# Design review: a nanobody against a Streptomyces anti-sigma factor antagonist

Target, the anti-sigma factor antagonist: MPVERLVITPAVVERDAVLALAGELDLGGEAVLARAVSEMLDAGYRRVVLDCAGISFCDSRGFNALLAARQATQDAGAVLALAAVPERLQHLLTLVGAEEIFTTASTVEQARLTLAAADRQSEPT

Starting nanobody, numbered sequentially along the chain: QLQLVESGGGLVQAGGSMRLSCAASRNIRNYLVGWHRQAPGKQRELVAKILYTYPNYADSVKGRFTISRDNTKNTVYLQMNSLKVEDTAVYYCAANEGPGGAIYWGQGTQVTVSS

In silico complex, binder last:
Amino acid sequence: MPVERLVITPAVVERDAVLALAGELDLGGEAVLARAVSEMLDAGYRRVVLDCAGISFCDSRGFNALLAARQATQDAGAVLALAAVPERLQHLLTLVGAEEIFTTASTVEQARLTLAAADRQSEPT
Amino acid sequence: QLQLVESGGGLVQAGGSMRLSCAASRNIRNYLVGWHRQAPGKQRELVAKILYTYPNYADSVKGRFTISRDNTKNTVYLQMNSLKVEDTAVYYCAANEGPGGAIYWGQGTQVTVSS
Repeated sequence: MPVERLVITPAVVERDAVLALAGELDLGGEAVLARAVSEMLDAGYRRVVLDCAGISFCDSRGFNALLAARQATQDAGAVLALAAVPERLQHLLTLVGAEEIFTTASTVEQARLTLAAADRQSEPT
Repeated sequence: QLQLVESGGGLVQAGGSMRLSCAASRNIRNYLVGWHRQAPGKQRELVAKILYTYPNYADSVKGRFTISRDNTKNTVYLQMNSLKVEDTAVYYCAANEGPGGAIYWGQGTQVTVSS
């Protein structure tokens, strides 16, 4: 049975929503990703990590899905990071000049630490 | 205030099945709801949790336990299959609305698995 469609496995770790992405991030992925992100935001999570380790394919429509996810988190006053970005996806980000748009980290744990630091800097004292 | 009432516990033979229910006093659709257990002399541990339709399980119960919810009844369930003596504990339902919010606990229901 081929895993052709994007499958998202959400989890919560302390204050963070971690969305494990697996499969192909393409035309069918935008709605799936947007729903998962929206559900986490509706539940009150403001630090969202996309675990990209399981992404096997990403095209321009998949990239647009990532942009939409970033916009949704930004609109909600939340922060987003991409973790464990596969080499192919990293290449796509570089090719389209989007390296600076996304916060990235090599592991989920590192992404969580990065978002925690960013979140603390935005808090009033 | 949110109140949680567990039910469904009791005595069961090893290898048997049992279903626990956690009834909430109001809508908990967007709450993180979990089942925890505490055996005598041990610390309370998470067994399973669910947010919307997304469950997660402790390694010790994967494949044997299933958490589910019925939002029309404000109720979360724990189906426990292939029960072992080491599953004997008081089972507690817990719920919280978002990170950093208060955690509401039920009073617990005893599950005893006999050999």

All structures are predicted, and every binding outcome is inferred from them rather than measured.

## CDR1 beside target Asp42

The first candidate, Asn30Lys, changes a CDR1 residue that only grazes target Asp42 and Ala43. From what the model says, it likely has little effect on binding. Lys30 grazes the same pair, apparently too loosely to profit from the nearby negative charge. The starting design remains the current lead.

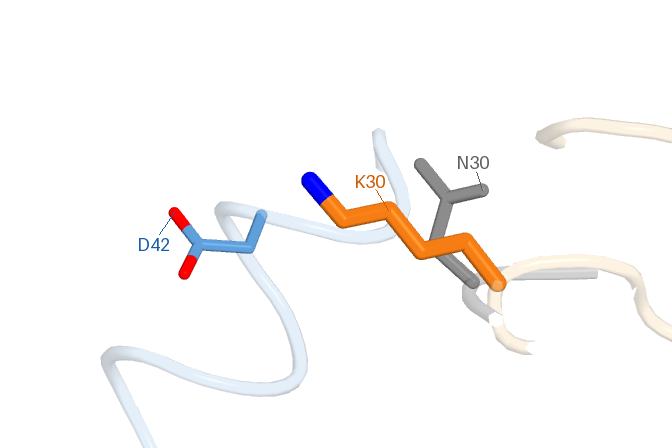
Asn30Lys near target Asp42, with the old side chain gray, the new one orange and the target residue blue. Dashes in these pictures mark polar contacts in a single prediction; a bond that most other predictions lack is treated as absent in the text.

## CDR3 and the target's Ala43 to Tyr45 stretch

Gly98Asp puts an acidic side chain where the binder brushes target Ala43. Adding it should make binding weaker. The model cannot place this candidate reliably, so any explanation is tentative, but the loop may need glycine's small size or backbone freedom.

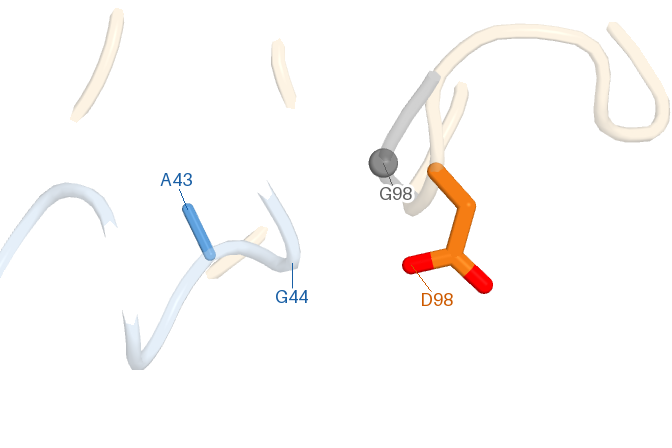
Gly98Asp laid onto the earlier design's pose, with target Ala43 and Gly44.

Binder Pro99 rests against target Arg15, Gly44 and Tyr45. Consider Pro99Leu, which tends to worsen predicted binding. No dependable pose emerges. Leucine is also nonpolar, but it lacks the ring that probably holds this turn in shape.

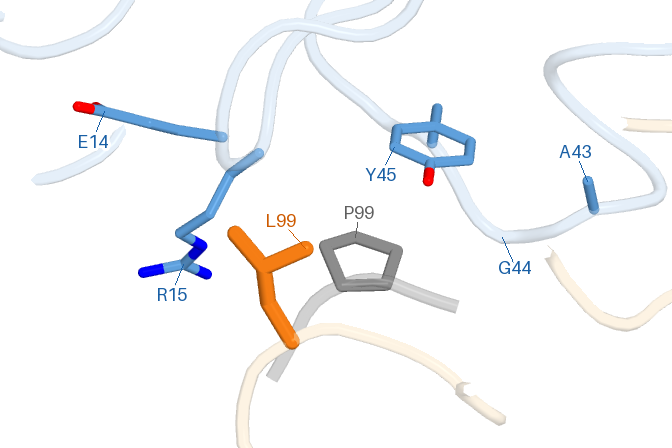
Pro99Leu laid onto the earlier design's pose, with target residues including Arg15, Gly44 and Tyr45.

Ala102Tyr enlarges a CDR3 residue that has no steady target contact. Modelled engagement of the target wanes. The binder's placement becomes uncertain, and the contacts do not explain why.

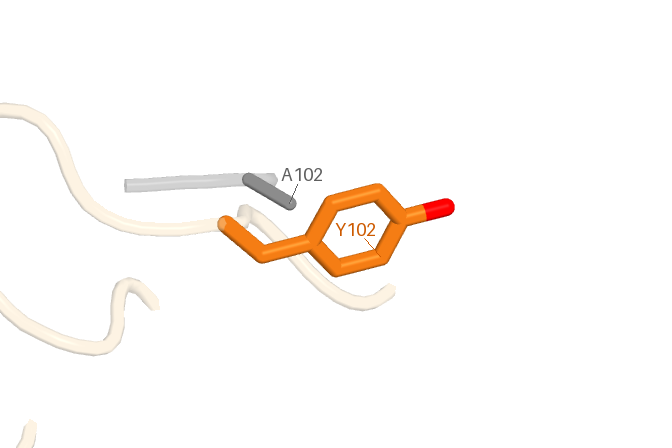
Ala102Tyr, with no target residue close enough to be drawn.

## CDR2 on the target helix

Tyr52Phe removes the hydroxyl from a binder residue that lies against target Glu39, Met40 and Ala43 and hydrogen bonds to the backbones of Glu39 and Ala43. By the model's account, this likely diminishes binding. No reliable complex is predicted, suggesting that the ring needs its hydroxyl to anchor it. The starting design is still the current lead.

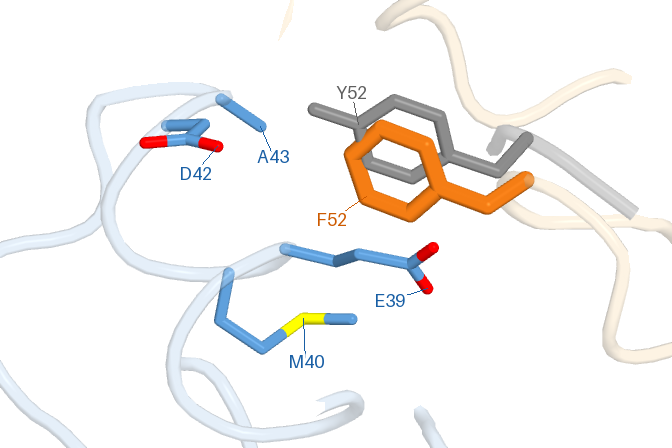
Tyr52Phe with target Glu39, Met40, Asp42 and Ala43.

## CDR3 near target Arg15

Gly100Asp adds a carboxylate at a binder position with no consistent target contact. The substitution should make binding much tighter, and this candidate becomes the current lead.

Asp100 forms a salt bridge with target Arg15, and binder Gly98 gains a backbone-to-backbone hydrogen bond with target Ala43. The charge pair probably secures the loop against the target. That appears to outweigh the packing lost elsewhere, between binder Leu32 and target Val12 and between binder Tyr54 and target Glu39.

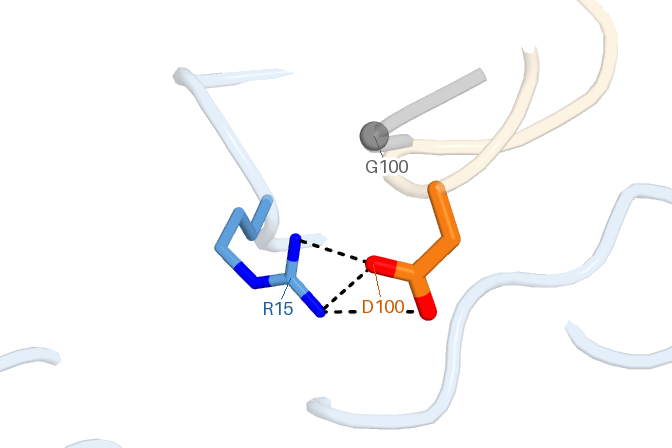
Gly100Asp with target Arg15.

## The target's helix and neighbouring strand

Binder Tyr54 sits against target Pro10 and Met40 and hydrogen bonds to Glu39. Consider Tyr54Phe, which sharply worsens predicted binding relative to the current lead. Phe54 keeps only the Pro10 contact, so the hydroxyl likely both bonds to Glu39 and positions the ring over Met40.

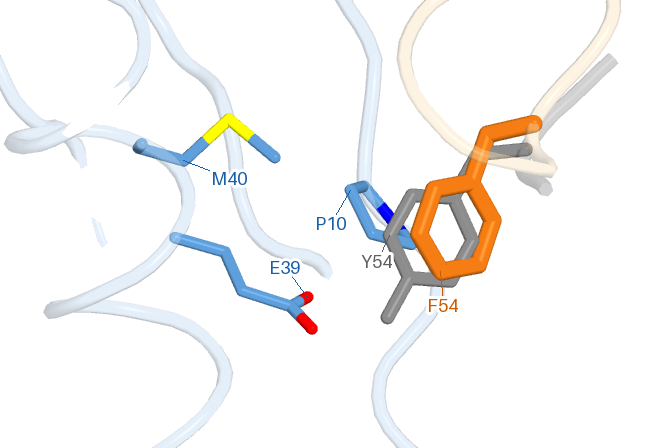
Tyr54Phe with target Pro10, Glu39 and Met40.

Tyr52Leu replaces the CDR2 ring that covers target Glu39, Met40 and Ala43 and, in the current lead, bonds to the Glu39 backbone. Computed engagement falls steeply. The model finds no convincing pose, plausibly because leucine supplies neither the broad flat surface nor the polar tip.

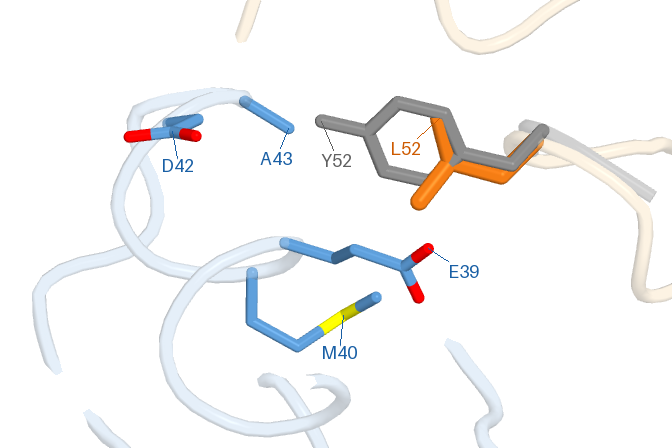
Tyr52Leu laid onto the earlier design's pose, with target Glu39, Met40, Asp42 and Ala43.

Lys49Val shortens a CDR2 residue that hydrogen bonds to the backbone of target Val12. From what the model says, it likely diminishes binding greatly. The docking becomes uncertain. Lysine's long, amine-tipped side chain can reach a strand's carbonyl, a link that valine presumably cannot replace.

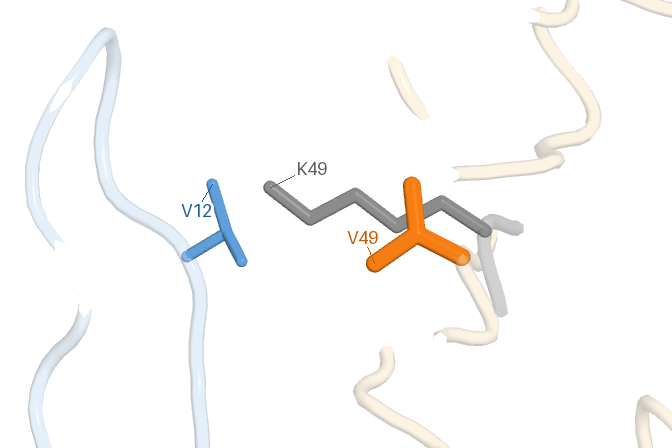
Lys49Val with target Val12.

Gly98Thr introduces a branched side chain where the binder's backbone now bonds to that of target Ala43. Adding it should make binding far weaker. No trustworthy pose results. Like aspartate, threonine may crowd this close approach or disfavor the bend that glycine allows.

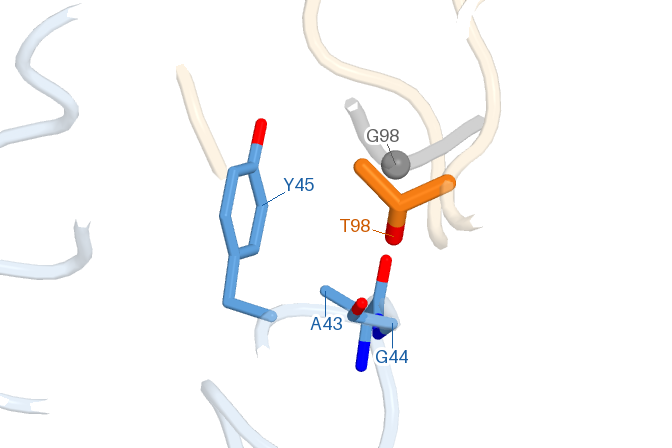
Gly98Thr laid onto the earlier design's pose, with target Ala43, Gly44 and Tyr45.

Consider Tyr54Trp, which enlarges the binder ring that touches target Pro10 and Met40 and bonds to Glu39. Predicted binding worsens greatly. Trp54 spreads over target Pro10, Ala36, Glu39 and Met40, but the hydrogen bond is gone, and binder Tyr52 loses its packing against Met40. Taken with the phenylalanine result, this suggests that a well-placed hydroxyl matters more here than extra surface.

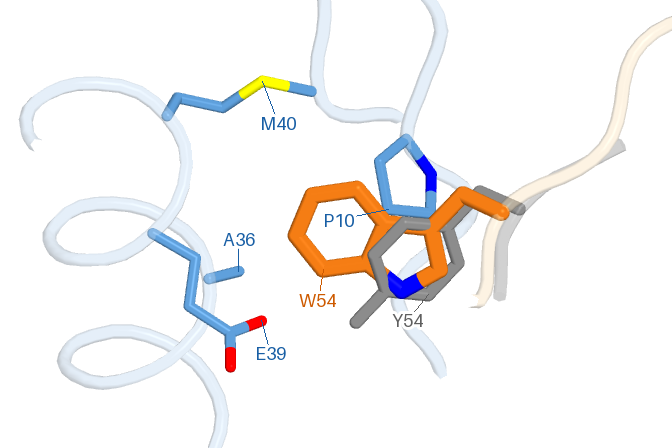
Tyr54Trp with target Pro10, Ala36, Glu39 and Met40.

Asn56Asp gives a negative charge to a CDR2 residue without any stable target contact. Modelled engagement intensifies, and the candidate, carrying Asn56Asp + Gly100Asp, becomes the current lead. Asp56 makes no stable contact either, so the contacts leave the gain unexplained. Longer-range electrostatics or an effect on the loop's shape are possibilities.

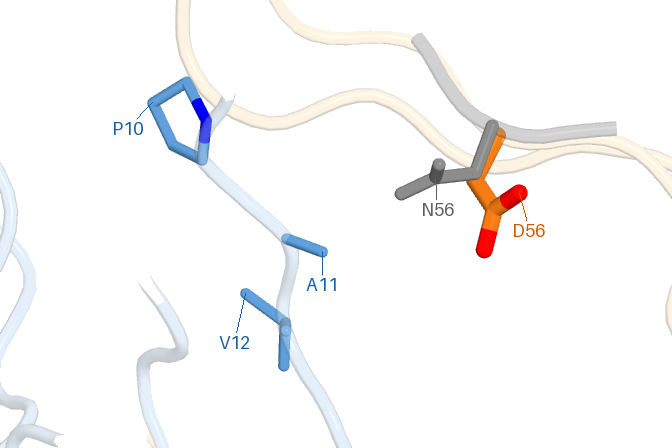
Asn56Asp with target Pro10, Ala11 and Val12.

## CDR1 and CDR3 around target Val12 and Tyr45

Leu32Phe places an aromatic ring at a CDR1 position in light contact with target Val12 and Tyr45. According to the model, it likely diminishes binding severely. The complex is no longer confidently placed, perhaps because the ring does not fit the available space.

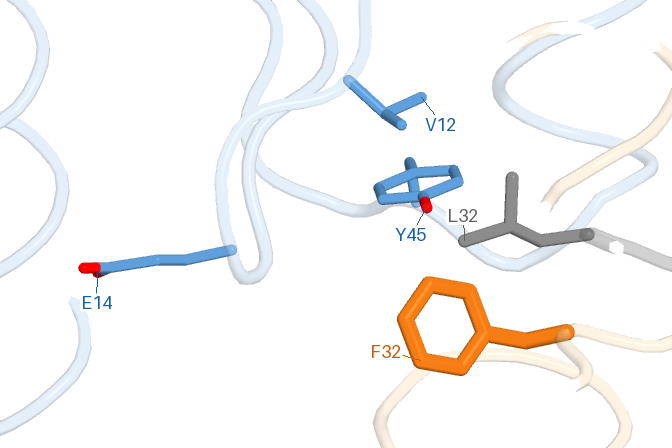
Leu32Phe with target Val12, Glu14 and Tyr45.

Gly98Tyr brings a bulky ring to the CDR3 residue whose backbone bonds with target Ala43. This should make binding much weaker. Again the model offers no reliable arrangement. Acidic, small polar and aromatic replacements all fare poorly, which points to a need for glycine itself.

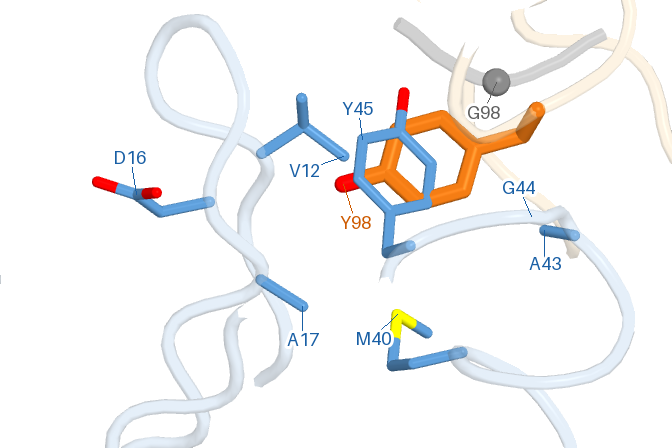
Gly98Tyr laid onto the earlier design's pose, with target residues including Val12, Met40, Ala43 and Tyr45.

Consider Leu32Ile, which keeps the size of the binder side chain skimming target Val12 and Tyr45 but moves its branch point. Predicted binding is far worse. No pose is well supported. Since both an isomer and a larger ring do badly, leucine's shape probably matters, perhaps in supporting neighbouring loops. Its faint target contacts cannot account for the loss.

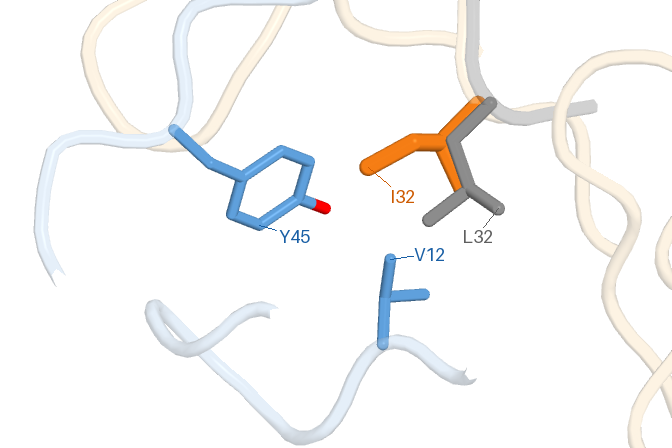
Leu32Ile with target Val12 and Tyr45.

## CDR2 at target Glu39

Tyr52Arg puts a flexible cation in place of the binder ring that lies over target Glu39, Met40 and Ala43 and bonds to the Glu39 backbone. Computed engagement wanes, and the current lead stands. Arg52 forms a salt bridge with Glu39, and binder Leu51 gains contact with target Tyr45. These additions apparently do not repay the loss of tyrosine's packing and its hydrogen bond to the backbone.

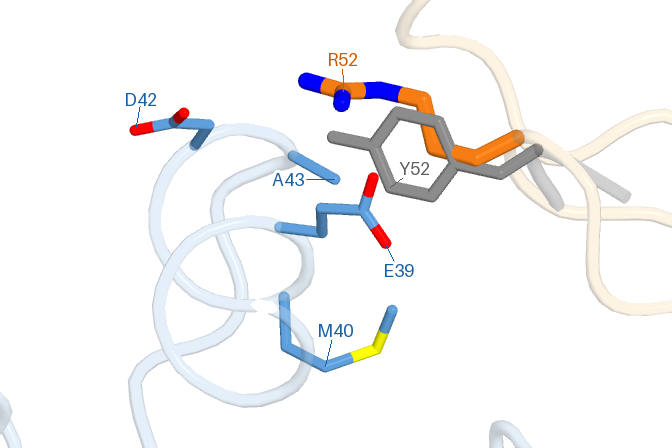
Tyr52Arg with target Glu39, Met40, Asp42 and Ala43.

## The interface as a whole

The highest-ranked candidate is Asn56Asp + Gly100Asp. It is predicted to bind far better than the starting design, with moderate confidence in the modelled interface.

Its sequence: QLQLVESGGGLVQAGGSMRLSCAASRNIRNYLVGWHRQAPGKQRELVAKILYTYPDYADSVKGRFTISRDNTKNTVYLQMNSLKVEDTAVYYCAANEGPDGAIYWGQGTQVTVSS

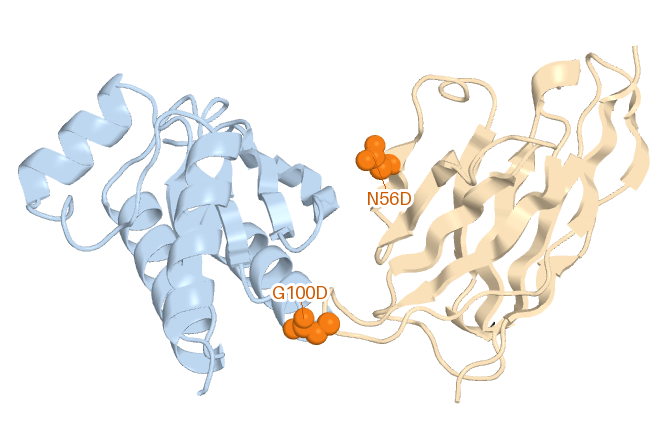
The whole complex, with the target pale blue, the binder pale orange and the Asn56Asp + Gly100Asp side chains as orange spheres.

The predictions favor a binder that combines nonpolar packing with precisely placed polar groups. In CDR2, Leu51 covers target Met40 and Ala43, while positions 52 and 54 each prefer tyrosine, with a ring for packing and a hydroxyl for bonding to target Glu39. Position 49 suits a long hydrogen-bond donor, lysine, that reaches the backbone of target Val12. Aspartate is favored over asparagine at 56 for reasons the contacts do not reveal.

In CDR3, they favor glycine at 98 for a close backbone approach to target Ala43, proline at 99 against target Arg15 and Tyr45, and an acidic side chain at 100 to pair with Arg15. In CDR1, leucine is preferred at 32, while lysine at 30 makes little difference.

The predictions argue against adding a side chain at binder position 98, adding bulk at 102, reshaping Leu32, or replacing Lys49 or Pro99 with a branched nonpolar residue. They also discourage trading either CDR2 tyrosine away, even for a larger contact surface or a new salt bridge.